# Side-chain swaps in a minibinder for an Hpt domain-containing protein

The target is an Hpt domain-containing protein from Alteromonadaceae.

Target sequence: MDEQKPLVDLDFGLSQLGGNAELLNKMLIKFKEQFKDTPAQVTQQLKDGDYDAAKMRIHTAKGITGNLGLRALFDCCKAFDAKLKQRQAAPEILEQFTKLMHDTCLAIDAHSQLVAPGAAADQANHLEEAKPQLIELLSRHEFIDDGLLRDLVGSIDMSDEEKDVLIDLIEQLQYEKAIMMLKH

Starting binder: NEEMSEEEKRDDLEDRAELIKWLLKILYGYDIDSEKVLKIVEEVMKKNPKNDIEFVKEVIKELKEVNQ

The predicted pose of the binder on its target:
Amino acid sequence: MDEQKPLVDLDFGLSQLGGNAELLNKMLIKFKEQFKDTPAQVTQQLKDGDYDAAKMRIHTAKGITGNLGLRALFDCCKAFDAKLKQRQAAPEILEQFTKLMHDTCLAIDAHSQLVAPGAAADQANHLEEAKPQLIELLSRHEFIDDGLLRDLVGSIDMSDEEKDVLIDLIEQLQYEKAIMMLKH
Amino acid sequence: NEEMSEEEKRDDLEDRAELIKWLLKILYGYDIDSEKVLKIVEEVMKKNPKNDIEFVKEVIKELKEVNQ
């Protein structure tokens, strides 16, 4: 039995993401951003008697931490989830959860400073802002790398046939026509 | 897993569904209904993807079939 589980088990997290270290770092940072205030949220939800909201939040954190290799936090989430299913506030576990979330976020920060962050930021932009980013590149008449083109077009909500036409237009340098297609 | 209780099987399914829902949102911008994601994740688990990335790819394939 391993009682001293790591805050961040990078080997396990990498294995879950097929060895993609840049993606792992992106996901760790996103977890921190979205969940760092969870202890305060759950504390307030329990004060309000809203056990259903607290249970839902902890259950979500449990699923994510277990797969990112945030082992200490996962174990705490598992114990907390079990208590919340029984509608128990479990103040000692909440205190532990608060400490572990803080320490885990610090460990994520320390790890992210050791990794080259530029690629992760570019990846996030491609996935969330693909259409505006592609329009911007086309408007500037910038060369678009083949891998970047496929990533951006693949992220846009349009049919496969429309994607093929769009790629064709861009490869033929018909940028104005491609922009018109994207804006419709 | 035949050794898992029904409660443990449900808990594992829900954990996986929460991860996949989160990955779909942060990687592809999809905001998908929890009931729909649970059903799709249950189906994709039968294919036994080797990691979370392959799991997400299978879920997206299923979503394209359902949404079309």

All structures and binding outcomes here are computed predictions, and none has been checked by experiment.

## The acidic stretch of helix 1

Step 1 applied E18S/L23D/I53T, and the modelled interaction got weaker than that of the parent sequence, meaning the best design so far. Binder E18 had hydrogen-bonded to target T60, binder L23 had rested on target M27, and I53, in the binder's helix 3, had lain against target L17 and L23. The variant had no reliable pose, although putting polar groups on hydrophobic surfaces was a plausible cost.

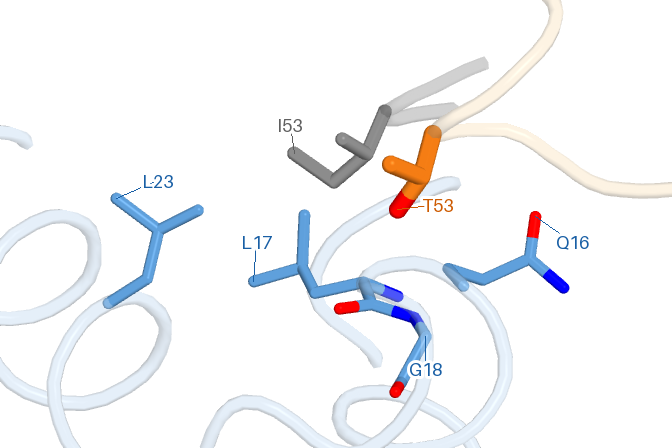
I53T near target L17 and L23, with the variant laid onto the earlier pose; the old side chain is gray, the new one orange and target residues blue. These views use one predicted model apiece and draw its polar contacts as dashes; the description keeps to bonds found in a majority of the models.

Step 2, E14A/D15L/Y28V, gave a predicted loss. Binder E14 had touched target H59, while D15 had sat against target K62 and G63, forming a salt bridge with the lysine. Binder Y28 had no stable partner. Leucine cannot form that bridge, but this variant could not be placed with confidence either, leaving the cause uncertain.

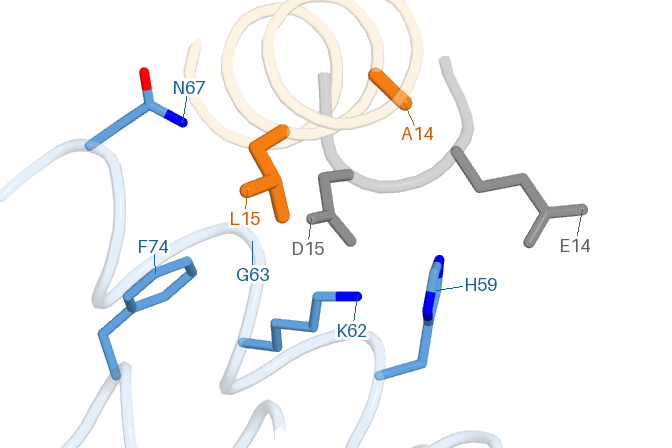
D15L and E14A beside target H59, K62 and G63.

## The hydrophobic faces of helices 1 and 3

In step 3, W22F/I26N/I60K produced a large predicted gain. Binder W22 had packed against target M27, K30, F31, I64 and L68 and hydrogen-bonded to Q34. The smaller F22 kept most of that packing, exchanging L68 for F35, and binder L19 picked up target L68. Binder N26 retained the contact I26 had with target M27, added K30 and took over the hydrogen bond to Q34. Position 60 stayed off the interface.

One reading is that phenylalanine fitted the hydrophobic patch while asparagine served its polar rim, though no swap was tested alone. This variant became the parent sequence.

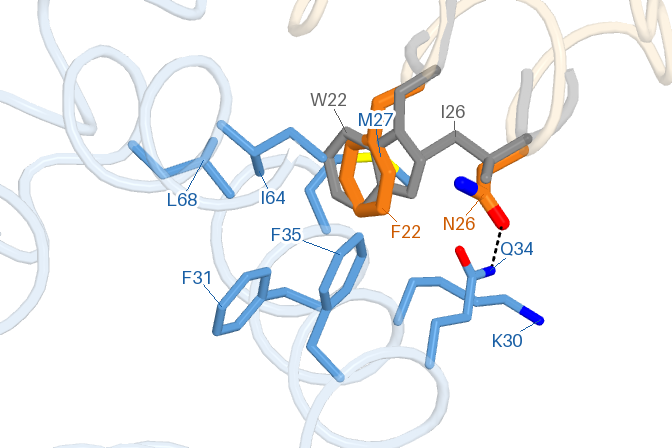
W22F and I26N among target M27, K30, F31, Q34, F35 and I64.

Step 4 tried I53L alone, and predicted affinity was lower. Both side chains lay against target L17 and L23, so the contacts did not explain the difference. Isoleucine stayed.

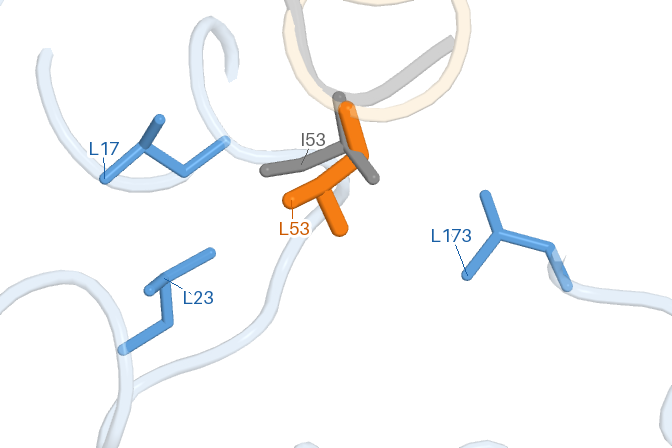
I53L near target L17, L23 and L173, with the old binder laid onto the new pose.

## Polar contacts along the interface

With E18K/L23W/D52G, step 5 scored far below the parent sequence in predicted binding, and no dependable pose emerged. The swaps reversed the charge facing target H59 and T60, put a bulky ring where leucine had met target M27, and removed an aspartate that had lain against target Q16 and shared a backbone hydrogen bond with it. Glycine can still make such a bond, but it tends to loosen a helix. Any of these changes could have contributed.

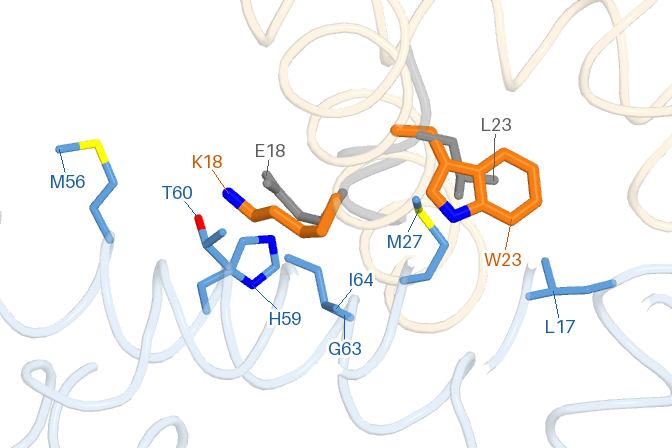
E18K and L23W near target M27, H59 and T60, with the variant laid onto the earlier pose.

Step 6 introduced D15M/E18D/I53F, and the modelled interaction got much weaker. Binder M15 still touched target K62 and G63 but could not form the salt bridge. The shorter D18 hydrogen-bonded to target H59 instead of T60, and F53 exchanged target L17 for F143 while keeping L23. Binder L19 also lost target L68, and D52 stopped packing against target Q16. The missing charge pair was one likely cost among several.

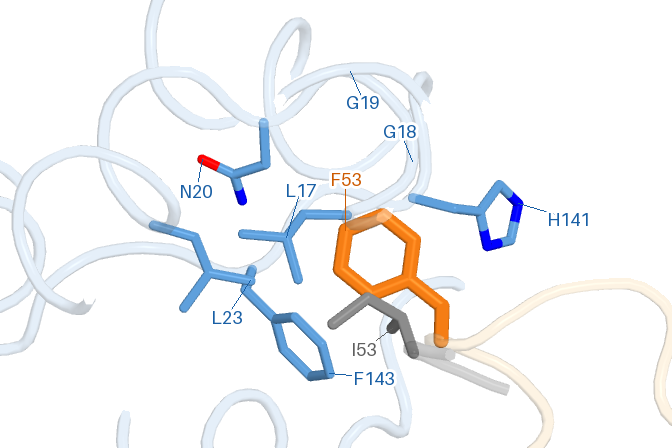
I53F near target L17, L23 and F143, with the old binder laid onto the new pose.

Step 7, D15N/L23A, brought a large predicted loss. Asparagine is close to aspartate in shape but uncharged, and binder N15 no longer engaged target K62, although it touched G63 and made a backbone hydrogen bond with N67. Binder A23 still reached target M27, but the pose shifted and binder N26 and L27 lost that methionine. Both the missing charge and the smaller side chain may have unseated the helix.

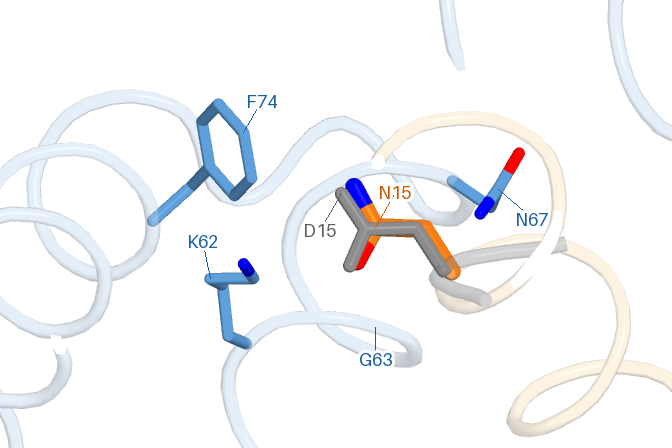
D15N near target K62, G63 and N67, with the old binder laid onto the new pose.

After R16K/D31E in step 8, predicted affinity was higher. Binder R16, in helix 1, had only grazed target Q16 and N67, whereas K16 hydrogen-bonded to N67. Loop position 31 had no lasting contact before or after. The shorter lysine may have placed its donor group better, though its effect was not isolated. Both swaps were carried forward.

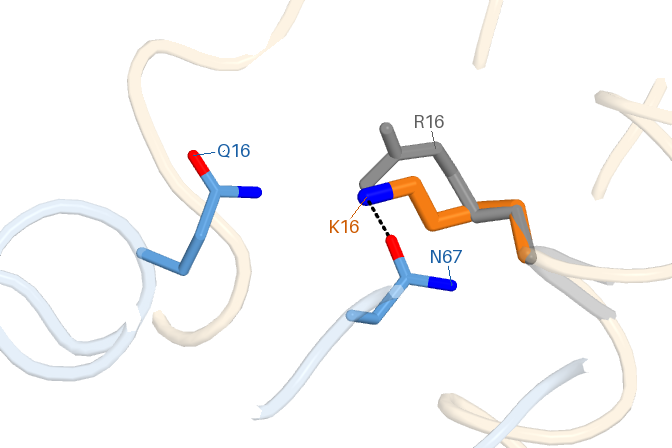
R16K beside target Q16 and N67, with the old binder laid onto the new pose.

Step 9 combined D15Q/N26L/Y28H, and the variant was expected to be a much weaker binder. It had no trustworthy pose. Glutamine lacked the charge to pair with target K62, and leucine could not hydrogen-bond to target Q34. Binder Y28 also had something to lose in this parent sequence, where it packed against target E171 and L173 and hydrogen-bonded to the E171 backbone.

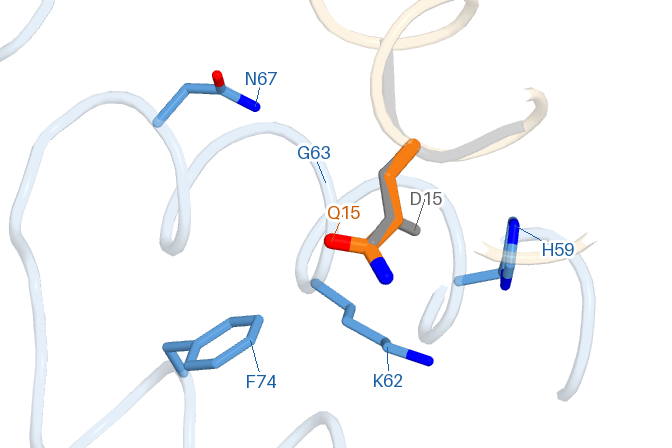
D15Q near target H59, K62, G63 and N67.

## The patch around target I64

Step 10, F22Y/G29A/K57M, scored far below the parent sequence in modelled binding. Binder Y22 hydrogen-bonded to the backbone of target M27 and F31 but lost the packing against K30 and F35, and binder L19 lost target L68. In the loop, A29 gave up glycine's faint contact with target F143. In helix 3, K57 had hydrogen-bonded to the backbone of target Q172, while M57 only brushed target H141 and E142. The added hydroxyl may have suited the hydrophobic patch poorly, but the other swaps could equally have been responsible.

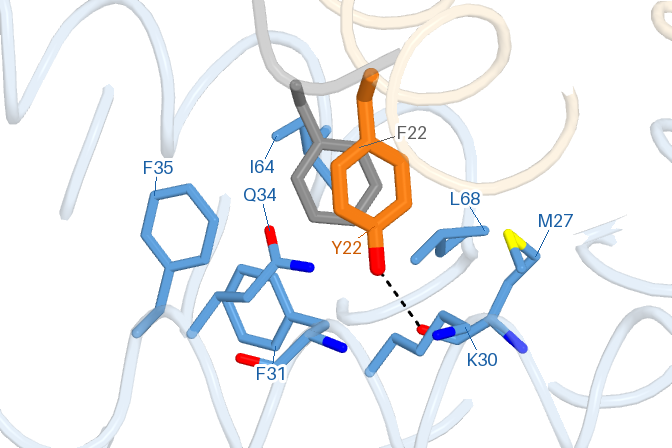
F22Y among target M27, K30, F31, F35 and I64.

Step 11 made the single swap L19F, and the modelled interaction got stronger. Leucine had packed against target N67 and L68. Phenylalanine kept both and extended to target L17 and I64, suggesting that the ring filled hydrophobic space the leucine had left open. F19 entered the parent sequence.

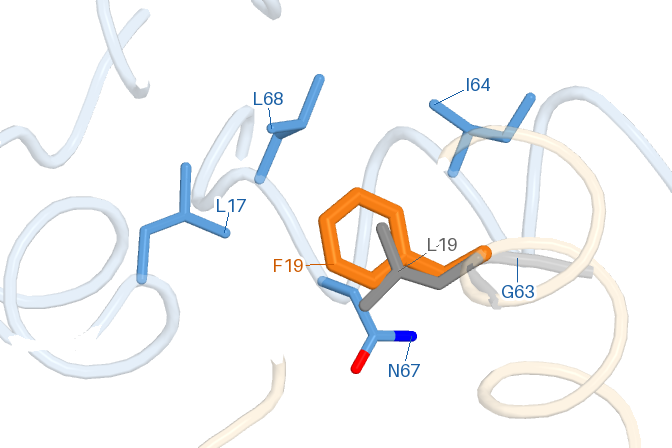
L19F beside target L17, I64, N67 and L68.

## Helix 3 and the margins of the interface

F55L, in step 12, left predicted affinity about the same. Neither side chain at this helix 3 position had a steady hold on the target, which fitted the neutral result. The swap was not kept.

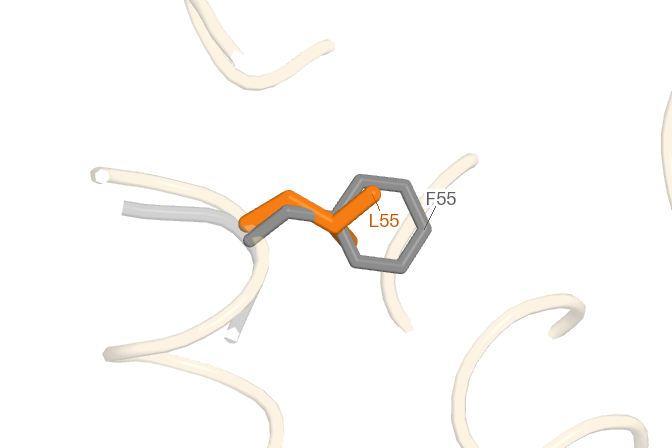
F55L, with no target residue close enough to be drawn.

Step 13 brought in L23M/S34Y/V66L and gave a predicted gain. The swapped residues themselves made little contact. Binder M23 only skimmed target L17 and M27, Y34 in helix 2 just reached target H59, and position 66 remained away from the target. Elsewhere, binder E18 gained a hydrogen bond to target H59 and packing against G63, while F19 lost target L17 and K57 lost target L173. A small reseating of helix 1 might account for the gain, but the contacts singled out no swap. All three joined the parent sequence.

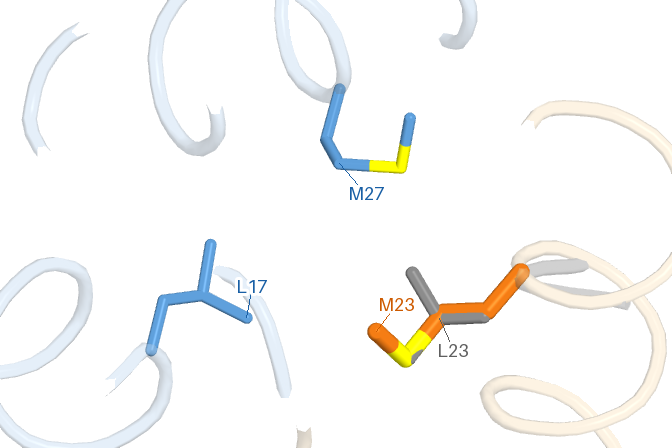
L23M near target L17 and M27.

Step 14 tested Y30I, with no clear change in predicted binding. This binder loop position lacked a stable target partner as either residue, and tyrosine was retained.

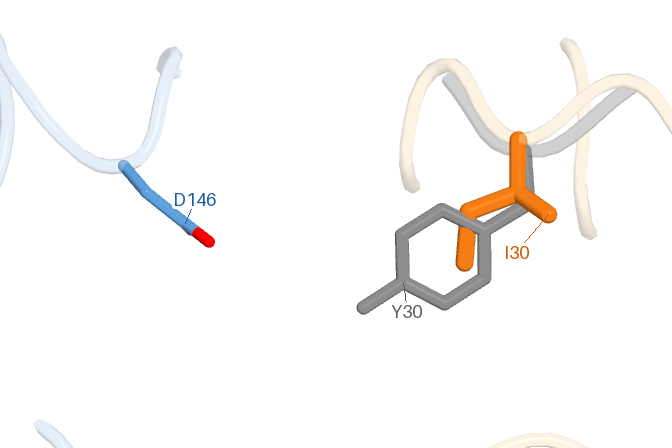
Y30I near target D146.

Step 15 returned to I53L, which this time scored level with the parent sequence in modelled binding. Leucine kept target L17 and L23, added L173 and made a backbone hydrogen bond with Q16, while binder L27 lost target L23. The swap was set aside, and its different result in step 4 suggested that its effect depended on the surrounding sequence.

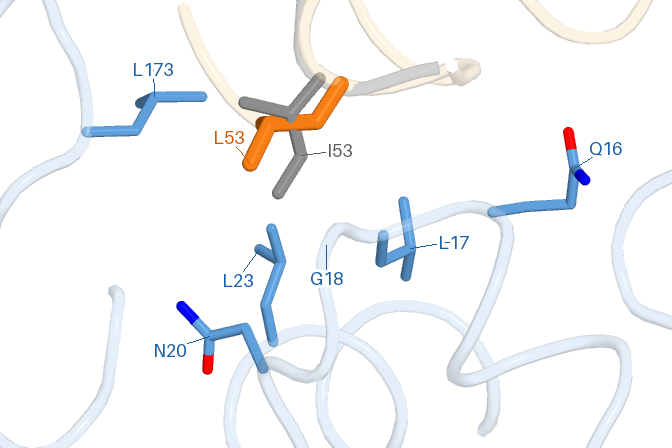
I53L near target Q16, L17, L23 and L173.

Step 16 repeated F55L, and the modelled interaction was again essentially unchanged. Position 55 remained off the interface. Binder K16 gained packing against target N67 and F19 regained target L17, without evident benefit, so F55 stayed.

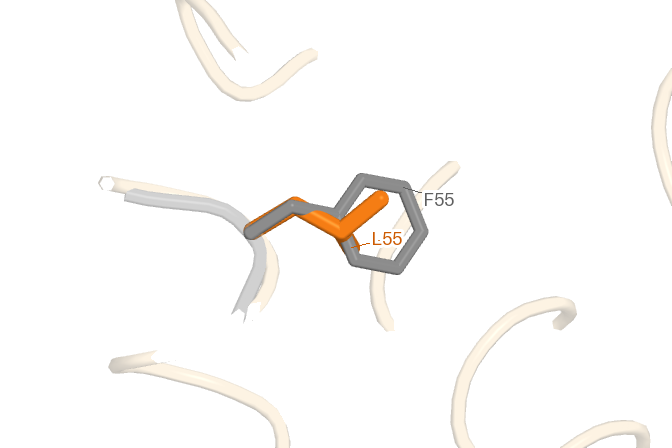
F55L, with no target residue near enough to appear.

In step 17, K21R/I53L gave neither a predicted gain nor a loss. Position 21 in helix 1 had no steady target contact with either basic side chain. Binder L53 kept target L17 but lost L23, while N51 gained contact with target Q16. Neither swap was adopted.

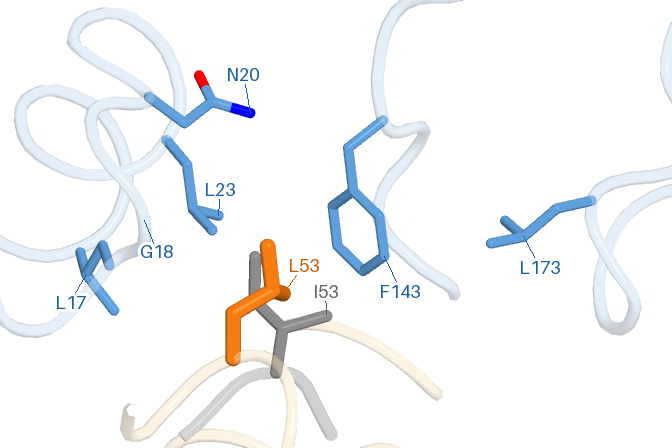
I53L near target L17, L23 and F143.

## The interface as a whole

The best design came from step 13 and carried R16K/L19F/W22F/L23M/I26N/D31E/S34Y/I60K/V66L. It had a confidently modelled interface and was expected to be a much stronger binder than the starting design.

Final binder: NEEMSEEEKRDDLEDKAEFIKFMLKNLYGYEIDYEKVLKIVEEVMKKNPKNDIEFVKEVKKELKELNQ

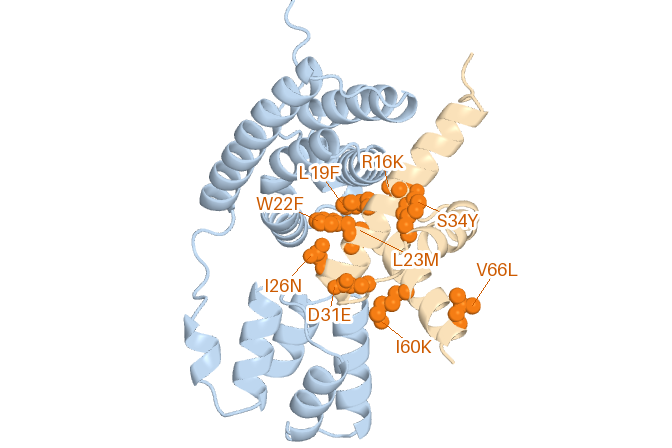
The final complex, with the target pale blue, the binder pale orange and side chains that differ from the start as orange spheres.

The predictions favor a helix that presents nonpolar rings to the target's hydrophobic patch. Phenylalanine at binder position 19, against target I64, N67 and L68, had the clearest support because it was tested alone. F22 covered target M27, K30, F31, F35 and I64. Binder L27 and I53 extended the packing toward target L23, and leucine at 53 brought no predicted advantage.

Around that patch, the models favor acidic residues at binder positions 11 and 15 for target K62, and glutamates at 14 and 18 for target H59, with E18 also reaching T60. Hydrogen bonds completed the rim, from binder K16 to target N67, from N26 to target Q34, and between the backbones of binder D52 and target Q16.

The predictions argue most consistently against removing the charge at binder position 15. Replacing E18, placing tyrosine at 22, or putting a charged, very small or very bulky residue at 23 also accompanied predicted losses. All of those swaps came in combinations, so their individual costs remain uncertain.